Tuning an antibody against ribosomal protein L7ae

The target was the 50S ribosomal protein L7ae from an Oscillospiraceae bacterium, a member of a family of RNA-binding proteins.

Target sequence: MPNDRFLSLLGLARRAGKISLGFDSSVGSAIKKESALILTTKDISPKSMKELRYALTQCQVDIFEIPYDIDDMRSAVGKAVRIVSVNDGGFAAQARQLLNAVKGEE

The binder was an antibody Fv, and it started as: VH: EVQLVESGGGLVQPGGSLRLSCATSGYTFRYFPTHWVRQAPGKGLEWVASISSDGSNTNYNQRFKGRFTISLDKSKRTAYLQMNSLRAEDTAVYYCASYKRGRGFYWGQGTLVTVSS VL: DIQMTQSPSSLSASVGDRVTITCRASQSIIDSLNHALHWYQQKPGKAPKVLISYTSDLESGVPSRFSGSGSGTDFTLTISSLQPEDFATYYCQHLKGLPLTFGQGTKVEIK

The site was largely helical, with F23, D24 and V27 in one stretch and K47 to T57 in another, followed by a loop holding Q58 and a strand holding I63. Target residues carry no prefix here, while H: and L: mark the antibody's heavy and light chains, each numbered sequentially. All structures and effects on binding came from computer models, and none was measured. A script chose the mutations, and each mutant was compared with the parent sequence, meaning the best design up to that point.

We begin with L:D31Y, in CDR-L1, which ranked worse than the parent sequence. The aspartate had formed a salt bridge with R53. Tyrosine lay against R53 and I63 instead, and hydrogen bonds to E51 and Y54 disappeared elsewhere. The added packing apparently did not repay the lost polar contacts.

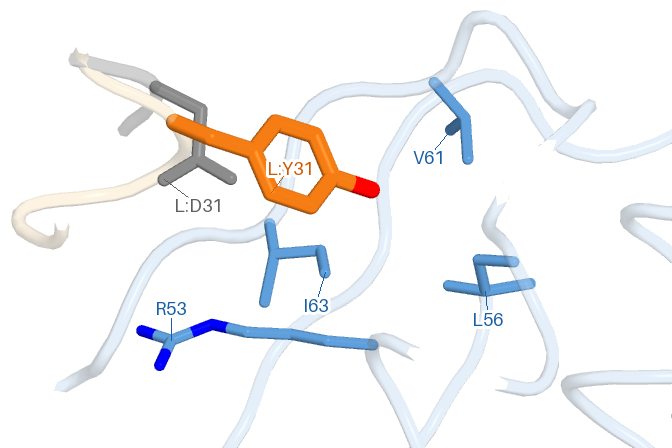
L:D31Y beside R53, L56, V61 and I63, with the old side chain in gray, the new one in orange and target residues in blue. These views use one predicted model apiece and draw its polar contacts as dashes; the discussion ignores those that don't recur across predictions.

With H:Y99F, in CDR-H3, predicted affinity fell sharply. The tyrosine had rested against E51 and Y54 and hydrogen-bonded to E51, whereas the mutant could not be placed reliably on the target. Phenylalanine lacks only the hydroxyl, so that group seemed important in this parent sequence.

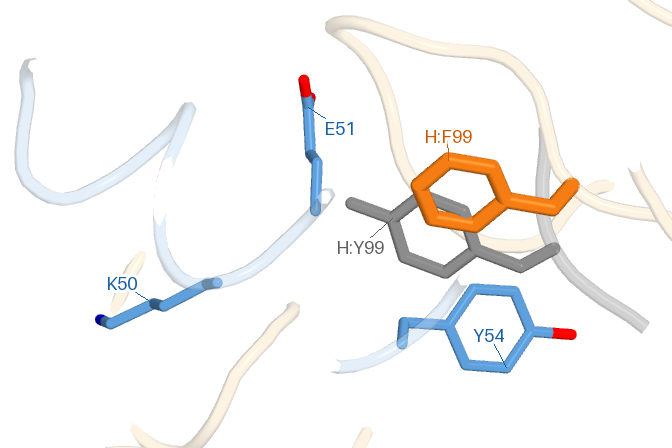
H:Y99F with target residues K50, E51 and Y54.

The triple mutant H:S53T/L:S53M/L:L95Q ranked far worse. The serines had only grazed I31 and K50, respectively, while L:L95 in CDR-L3 had packed against Y54. No dependable complex emerged. A polar amide may have been a poor substitute for leucine beside that ring, but the mutations were not tested separately.

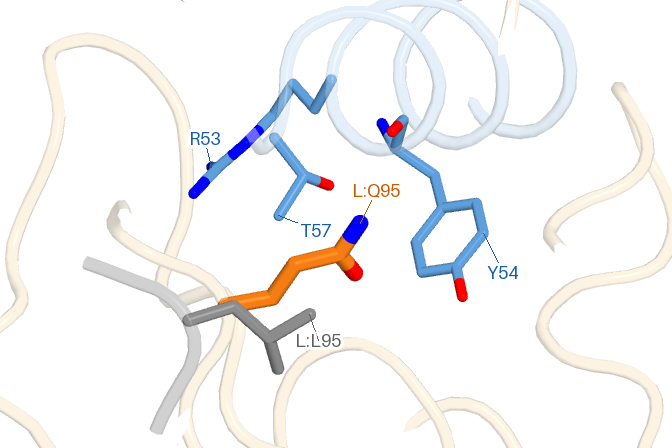
L:L95Q near R53, Y54 and T57, with the mutant laid onto the earlier design's pose.

Computed binding went down for L:S32I. This CDR-L1 serine had scarcely reached I63, and isoleucine made a proper nonpolar contact with it. Next door, however, L:D31 lost its salt bridge to R53. As with L:D31Y, trading that charge pair for packing seemed a poor bargain.

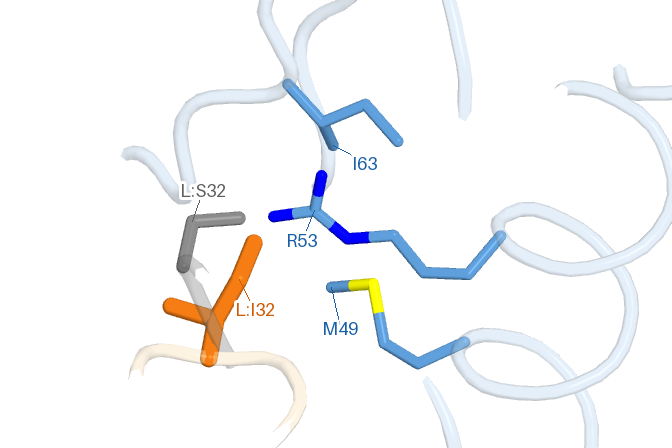
L:S32I near M49, R53 and I63, with the old binder laid onto the new pose.

H:T58K/H:G102E/L:L95E underperformed in silico. The lysine gave up the threonine's faint contact with Q58. H:E102 kept the backbone hydrogen bond to E51, and L:E95 lay against Y54 and T57. Elsewhere, H:N57 lost its hydrogen bond to Q58, L:Y54 lost its bond to the target backbone, and L:L100 left T57. New negative charge near E51 may have hurt, though no single mutation could be blamed.

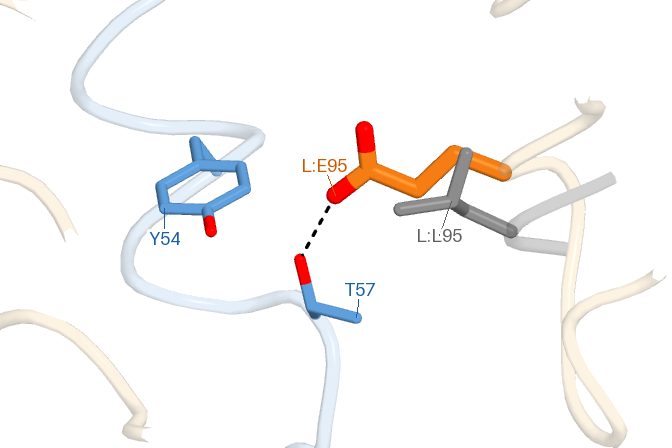
L:L95E with target residues Y54 and T57.

H:F32I, in CDR-H1, was expected to be a much weaker binder. The phenylalanine had spanned F23, E51, Y54 and A55, bridging both helical stretches. With isoleucine, the modelled binding mode became uncertain. Hydrophobicity alone was probably not enough here, since a short, branched side chain cannot cover the same surface as a flat ring.

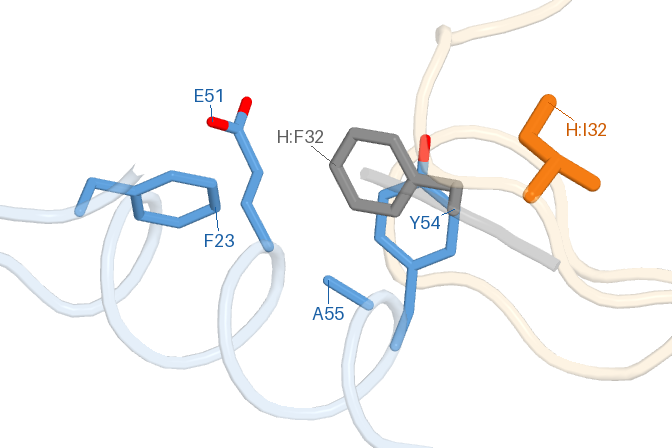
H:F32I among F23, E51, Y54 and A55.

L:P99T, in CDR-L3, ranked better and became the parent sequence. Neither proline nor threonine made lasting contact with the target, and the differences appeared in the heavy chain. H:Y31 and H:S53 gained backbone hydrogen bonds to Q58 and H:S52 packed against it, while H:S50 lost its bond there. H:F32 also drew away from E51, and H:P33 from A55. Removing proline's backbone constraint may have let the Fv settle differently around Q58.

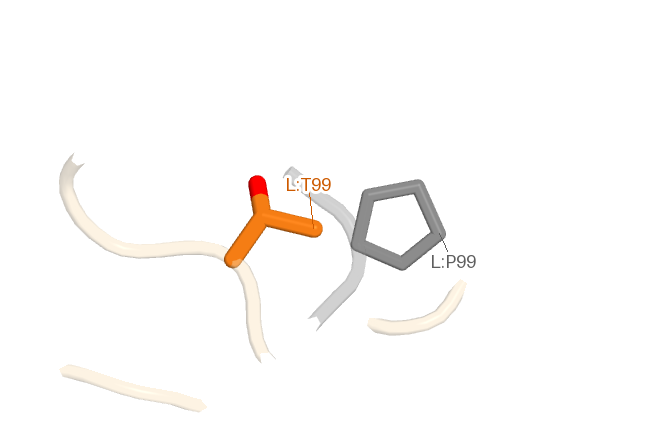
L:P99T, with the old binder laid onto the new pose and no target residue close enough to draw.

For H:S52V/H:S56E/H:Y99H, computed binding went down steeply. H:S52 had been lying against Q58, H:S56 had no regular partner, and H:Y99 had engaged E51 and Y54. The mutant had no convincing placement. Histidine cannot reach as far as tyrosine's hydroxyl, which fitted the earlier sensitivity at H:99, although the CDR-H2 mutations could also have contributed.

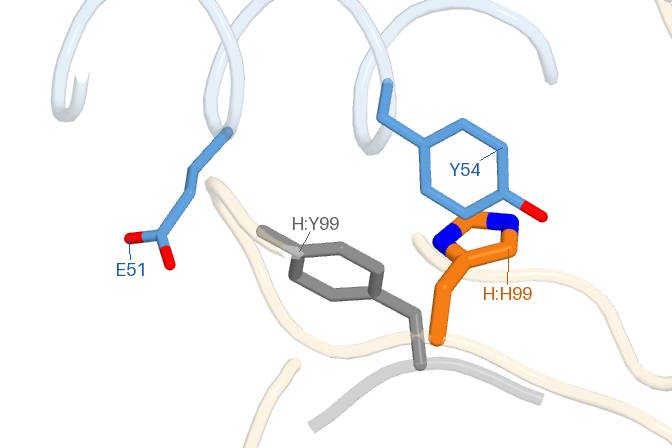
H:Y99H near E51 and Y54, with the mutant laid onto the earlier design's pose.

Predicted affinity fell a long way with H:Y31F/H:Y99T/L:G97A. H:Y31 had covered F23, D24 and V27 and hydrogen-bonded to D24, while L:G97 had just brushed T57. The new complex was too uncertain to read. Phenylalanine would remove the side-chain donor for D24, and threonine the ring against Y54, so either loss could have mattered.

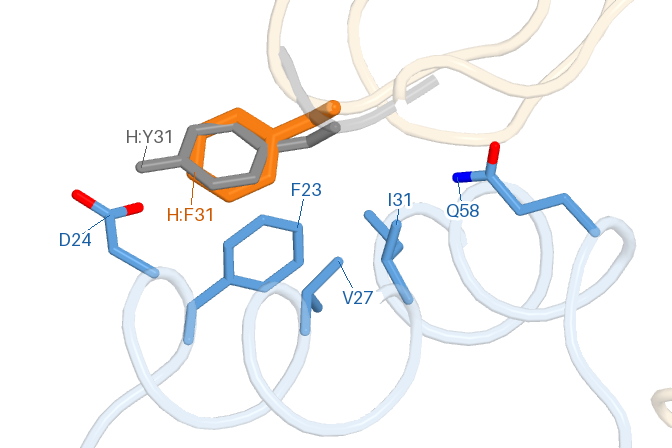
H:Y31F near F23, D24, V27, I31 and Q58, with the mutant laid onto the earlier design's pose.

H:Y31K/H:P33L/L:S32D underperformed badly in silico. Besides the contacts of H:Y31, the parent sequence had H:P33 against Y54 and a backbone hydrogen bond from L:S32 to R53. Again no trustworthy pose was found. Lysine and aspartate might look like good partners for D24 and R53, but any such benefit was perhaps outweighed by losing an aromatic ring and reshaping CDR-H1.

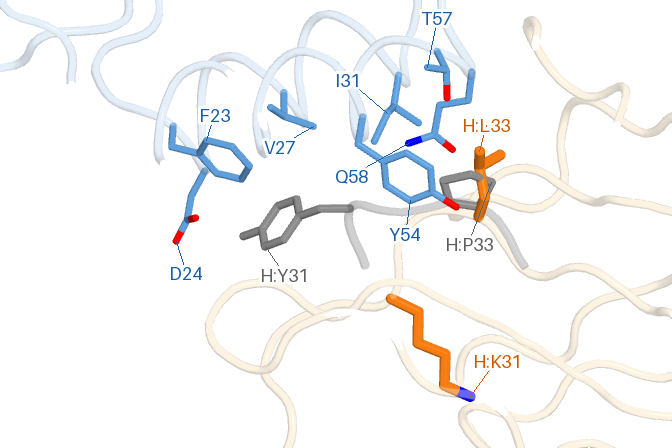
H:Y31K and H:P33L near F23, D24, V27, I31, Y54, T57 and Q58, with the mutant laid onto the earlier design's pose.

L:Y54R, in CDR-L2, ranked far worse. The antibody's tyrosine had lain across K50, R53 and the target's own Y54, hydrogen-bonding to the backbone of the latter. Arginine retained only the contact with R53, bringing positive charges together. H:Y99 also lost its hydrogen bond to E51, and L:S32 its bond to R53, despite some new packing elsewhere. Both repulsion and the missing ring probably played a part.

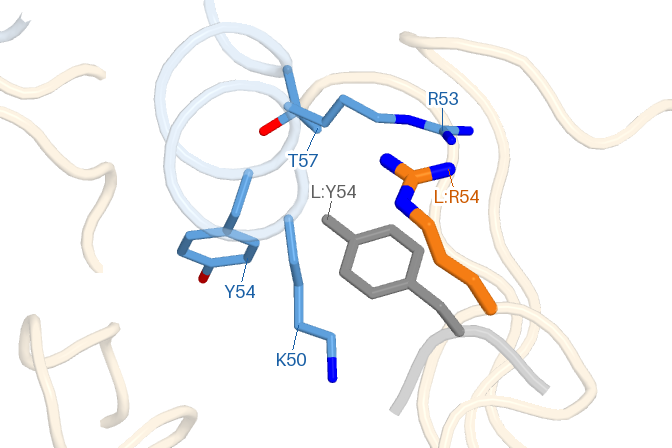
L:Y54R with target residues K50, R53, Y54 and T57.

H:N57I left computed binding about where it was. By now this CDR-H2 asparagine was only skimming Q58, and isoleucine did the same. With so little contact, polarity seemed to matter little. The mutation was not kept at this point.

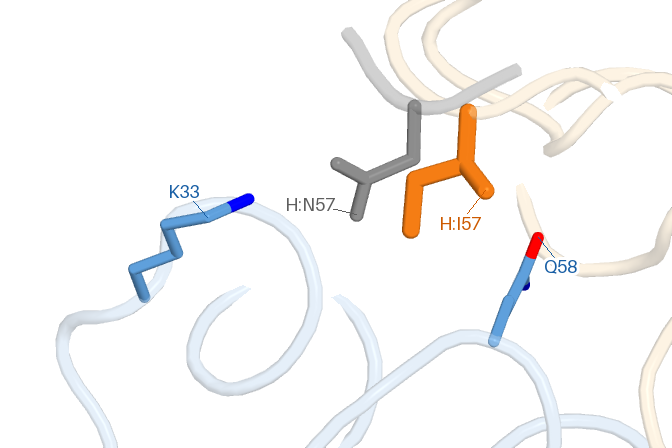
H:N57I with target residues K33 and Q58.

L:S32Q ranked about level with the parent sequence, which stayed in place. The backbone hydrogen bond to R53 went, glutamine found no stable partner, and L:L33 slipped off I63. Those contacts were apparently dispensable, and unlike with L:S32I, no salt bridge was lost.

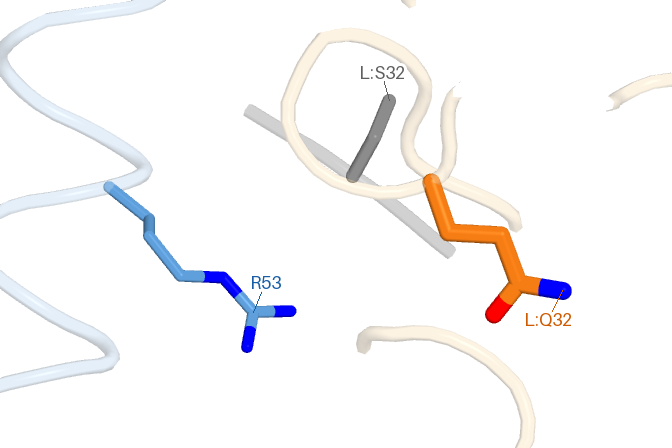
L:S32Q beside target residue R53.

Predicted affinity rose with H:K100L, in CDR-H3, and the mutation was carried forward. Neither lysine nor leucine held on to the target. H:P33 moved from Y54 to Q58, H:F32 left F23, and H:H35 lost its hydrogen bond to Y54. These contacts did not explain the gain. Less positive charge near a site containing K47, K50 and R53 was one possible reason.

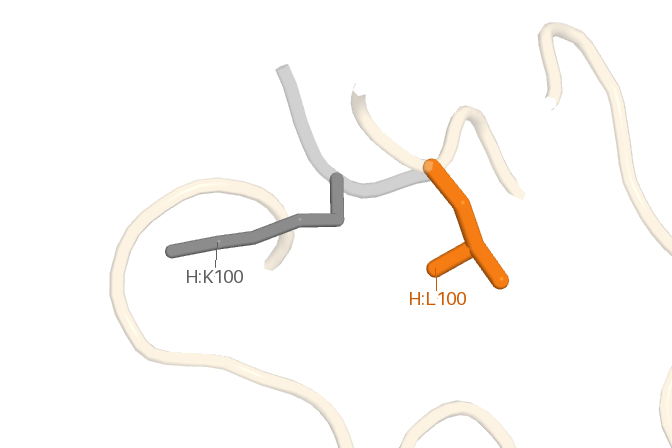
H:K100L, with no target residue close enough to draw.

H:N57I/L:L33I/L:Y54W outperformed the parent sequence in silico and replaced it. Tryptophan kept the tyrosine's packing on K50, R53 and Y54 and extended it to T57. L:I33 touched R53, L56 and I63 as leucine had, and H:I57 came lightly against K33 and Q58. Elsewhere, H:G102 gained a backbone hydrogen bond to K47, and L:N34 reached T57 and the backbone of C59, while H:S52 left Q58 and L:S32 lost its bond to R53. The larger ring was a plausible contributor, but it was never tested alone.

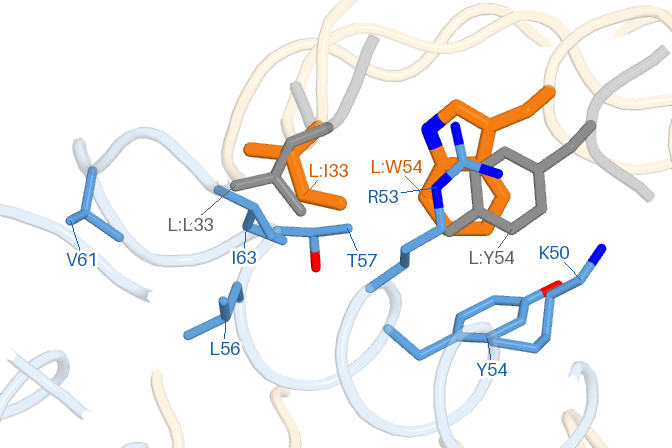
L:L33I and L:Y54W with K50, R53, Y54, L56, T57, V61 and I63.

L:W54E was expected to be a far weaker binder. The broad contact from K50 to T57 gave way to a complex that could not be modelled with confidence. Glutamate might have paired with K50 or R53, yet both charges had now fared poorly here. That suggested a need for an aromatic face, which can lie along the hydrocarbon stems of lysine and arginine and interact with their charged tips.

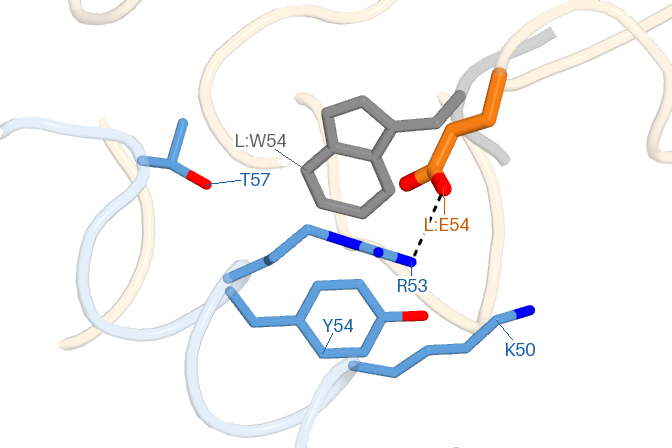
L:W54E with target residues K50, R53, Y54 and T57.

The best design overall therefore carried H:N57I/H:K100L/L:L33I/L:Y54W/L:P99T. It ranked far better than the start, and its predicted interface was confident.

Final sequence: VH: EVQLVESGGGLVQPGGSLRLSCATSGYTFRYFPTHWVRQAPGKGLEWVASISSDGSITNYNQRFKGRFTISLDKSKRTAYLQMNSLRAEDTAVYYCASYLRGRGFYWGQGTLVTVSS VL: DIQMTQSPSSLSASVGDRVTITCRASQSIIDSINHALHWYQQKPGKAPKVLISWTSDLESGVPSRFSGSGSGTDFTLTISSLQPEDFATYYCQHLKGLTLTFGQGTKVEIK

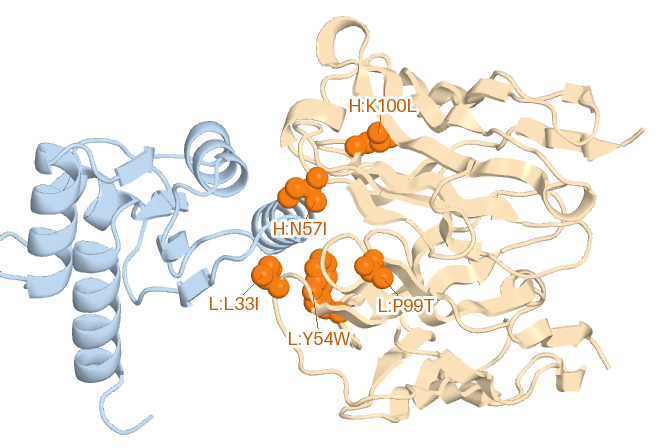
The whole final complex, with the target in pale blue, the binder in pale orange and side chains that differ from the start as orange spheres.

So what did this target want? The predictions favored aromatic side chains across its helices: tyrosine at H:31 over F23, D24 and V27, phenylalanine at H:32 against Y54 and A55, tyrosine at H:99 against E51 and Y54, and tryptophan or tyrosine at L:54 across K50 and R53. The final model no longer showed the hydrogen bond from H:Y99 to E51, so the exact role of that hydroxyl remained open.

Around the rings, the favored design matched charges. H:R101 paired with D24 and E51, L:D57 with K50 and R53, and L:E59 with K50, although these residues were never mutated. Q58 took hydrogen bonds from H:Y31 and H:S53, and an aliphatic side chain at L:33 covered L56 and I63. Away from direct contact, the predictions preferred threonine at L:99 and leucine at H:100.

They argued against replacing the central rings with smaller or charged side chains, putting a positive charge beside R53, or giving up a salt bridge to R53 for a little extra packing.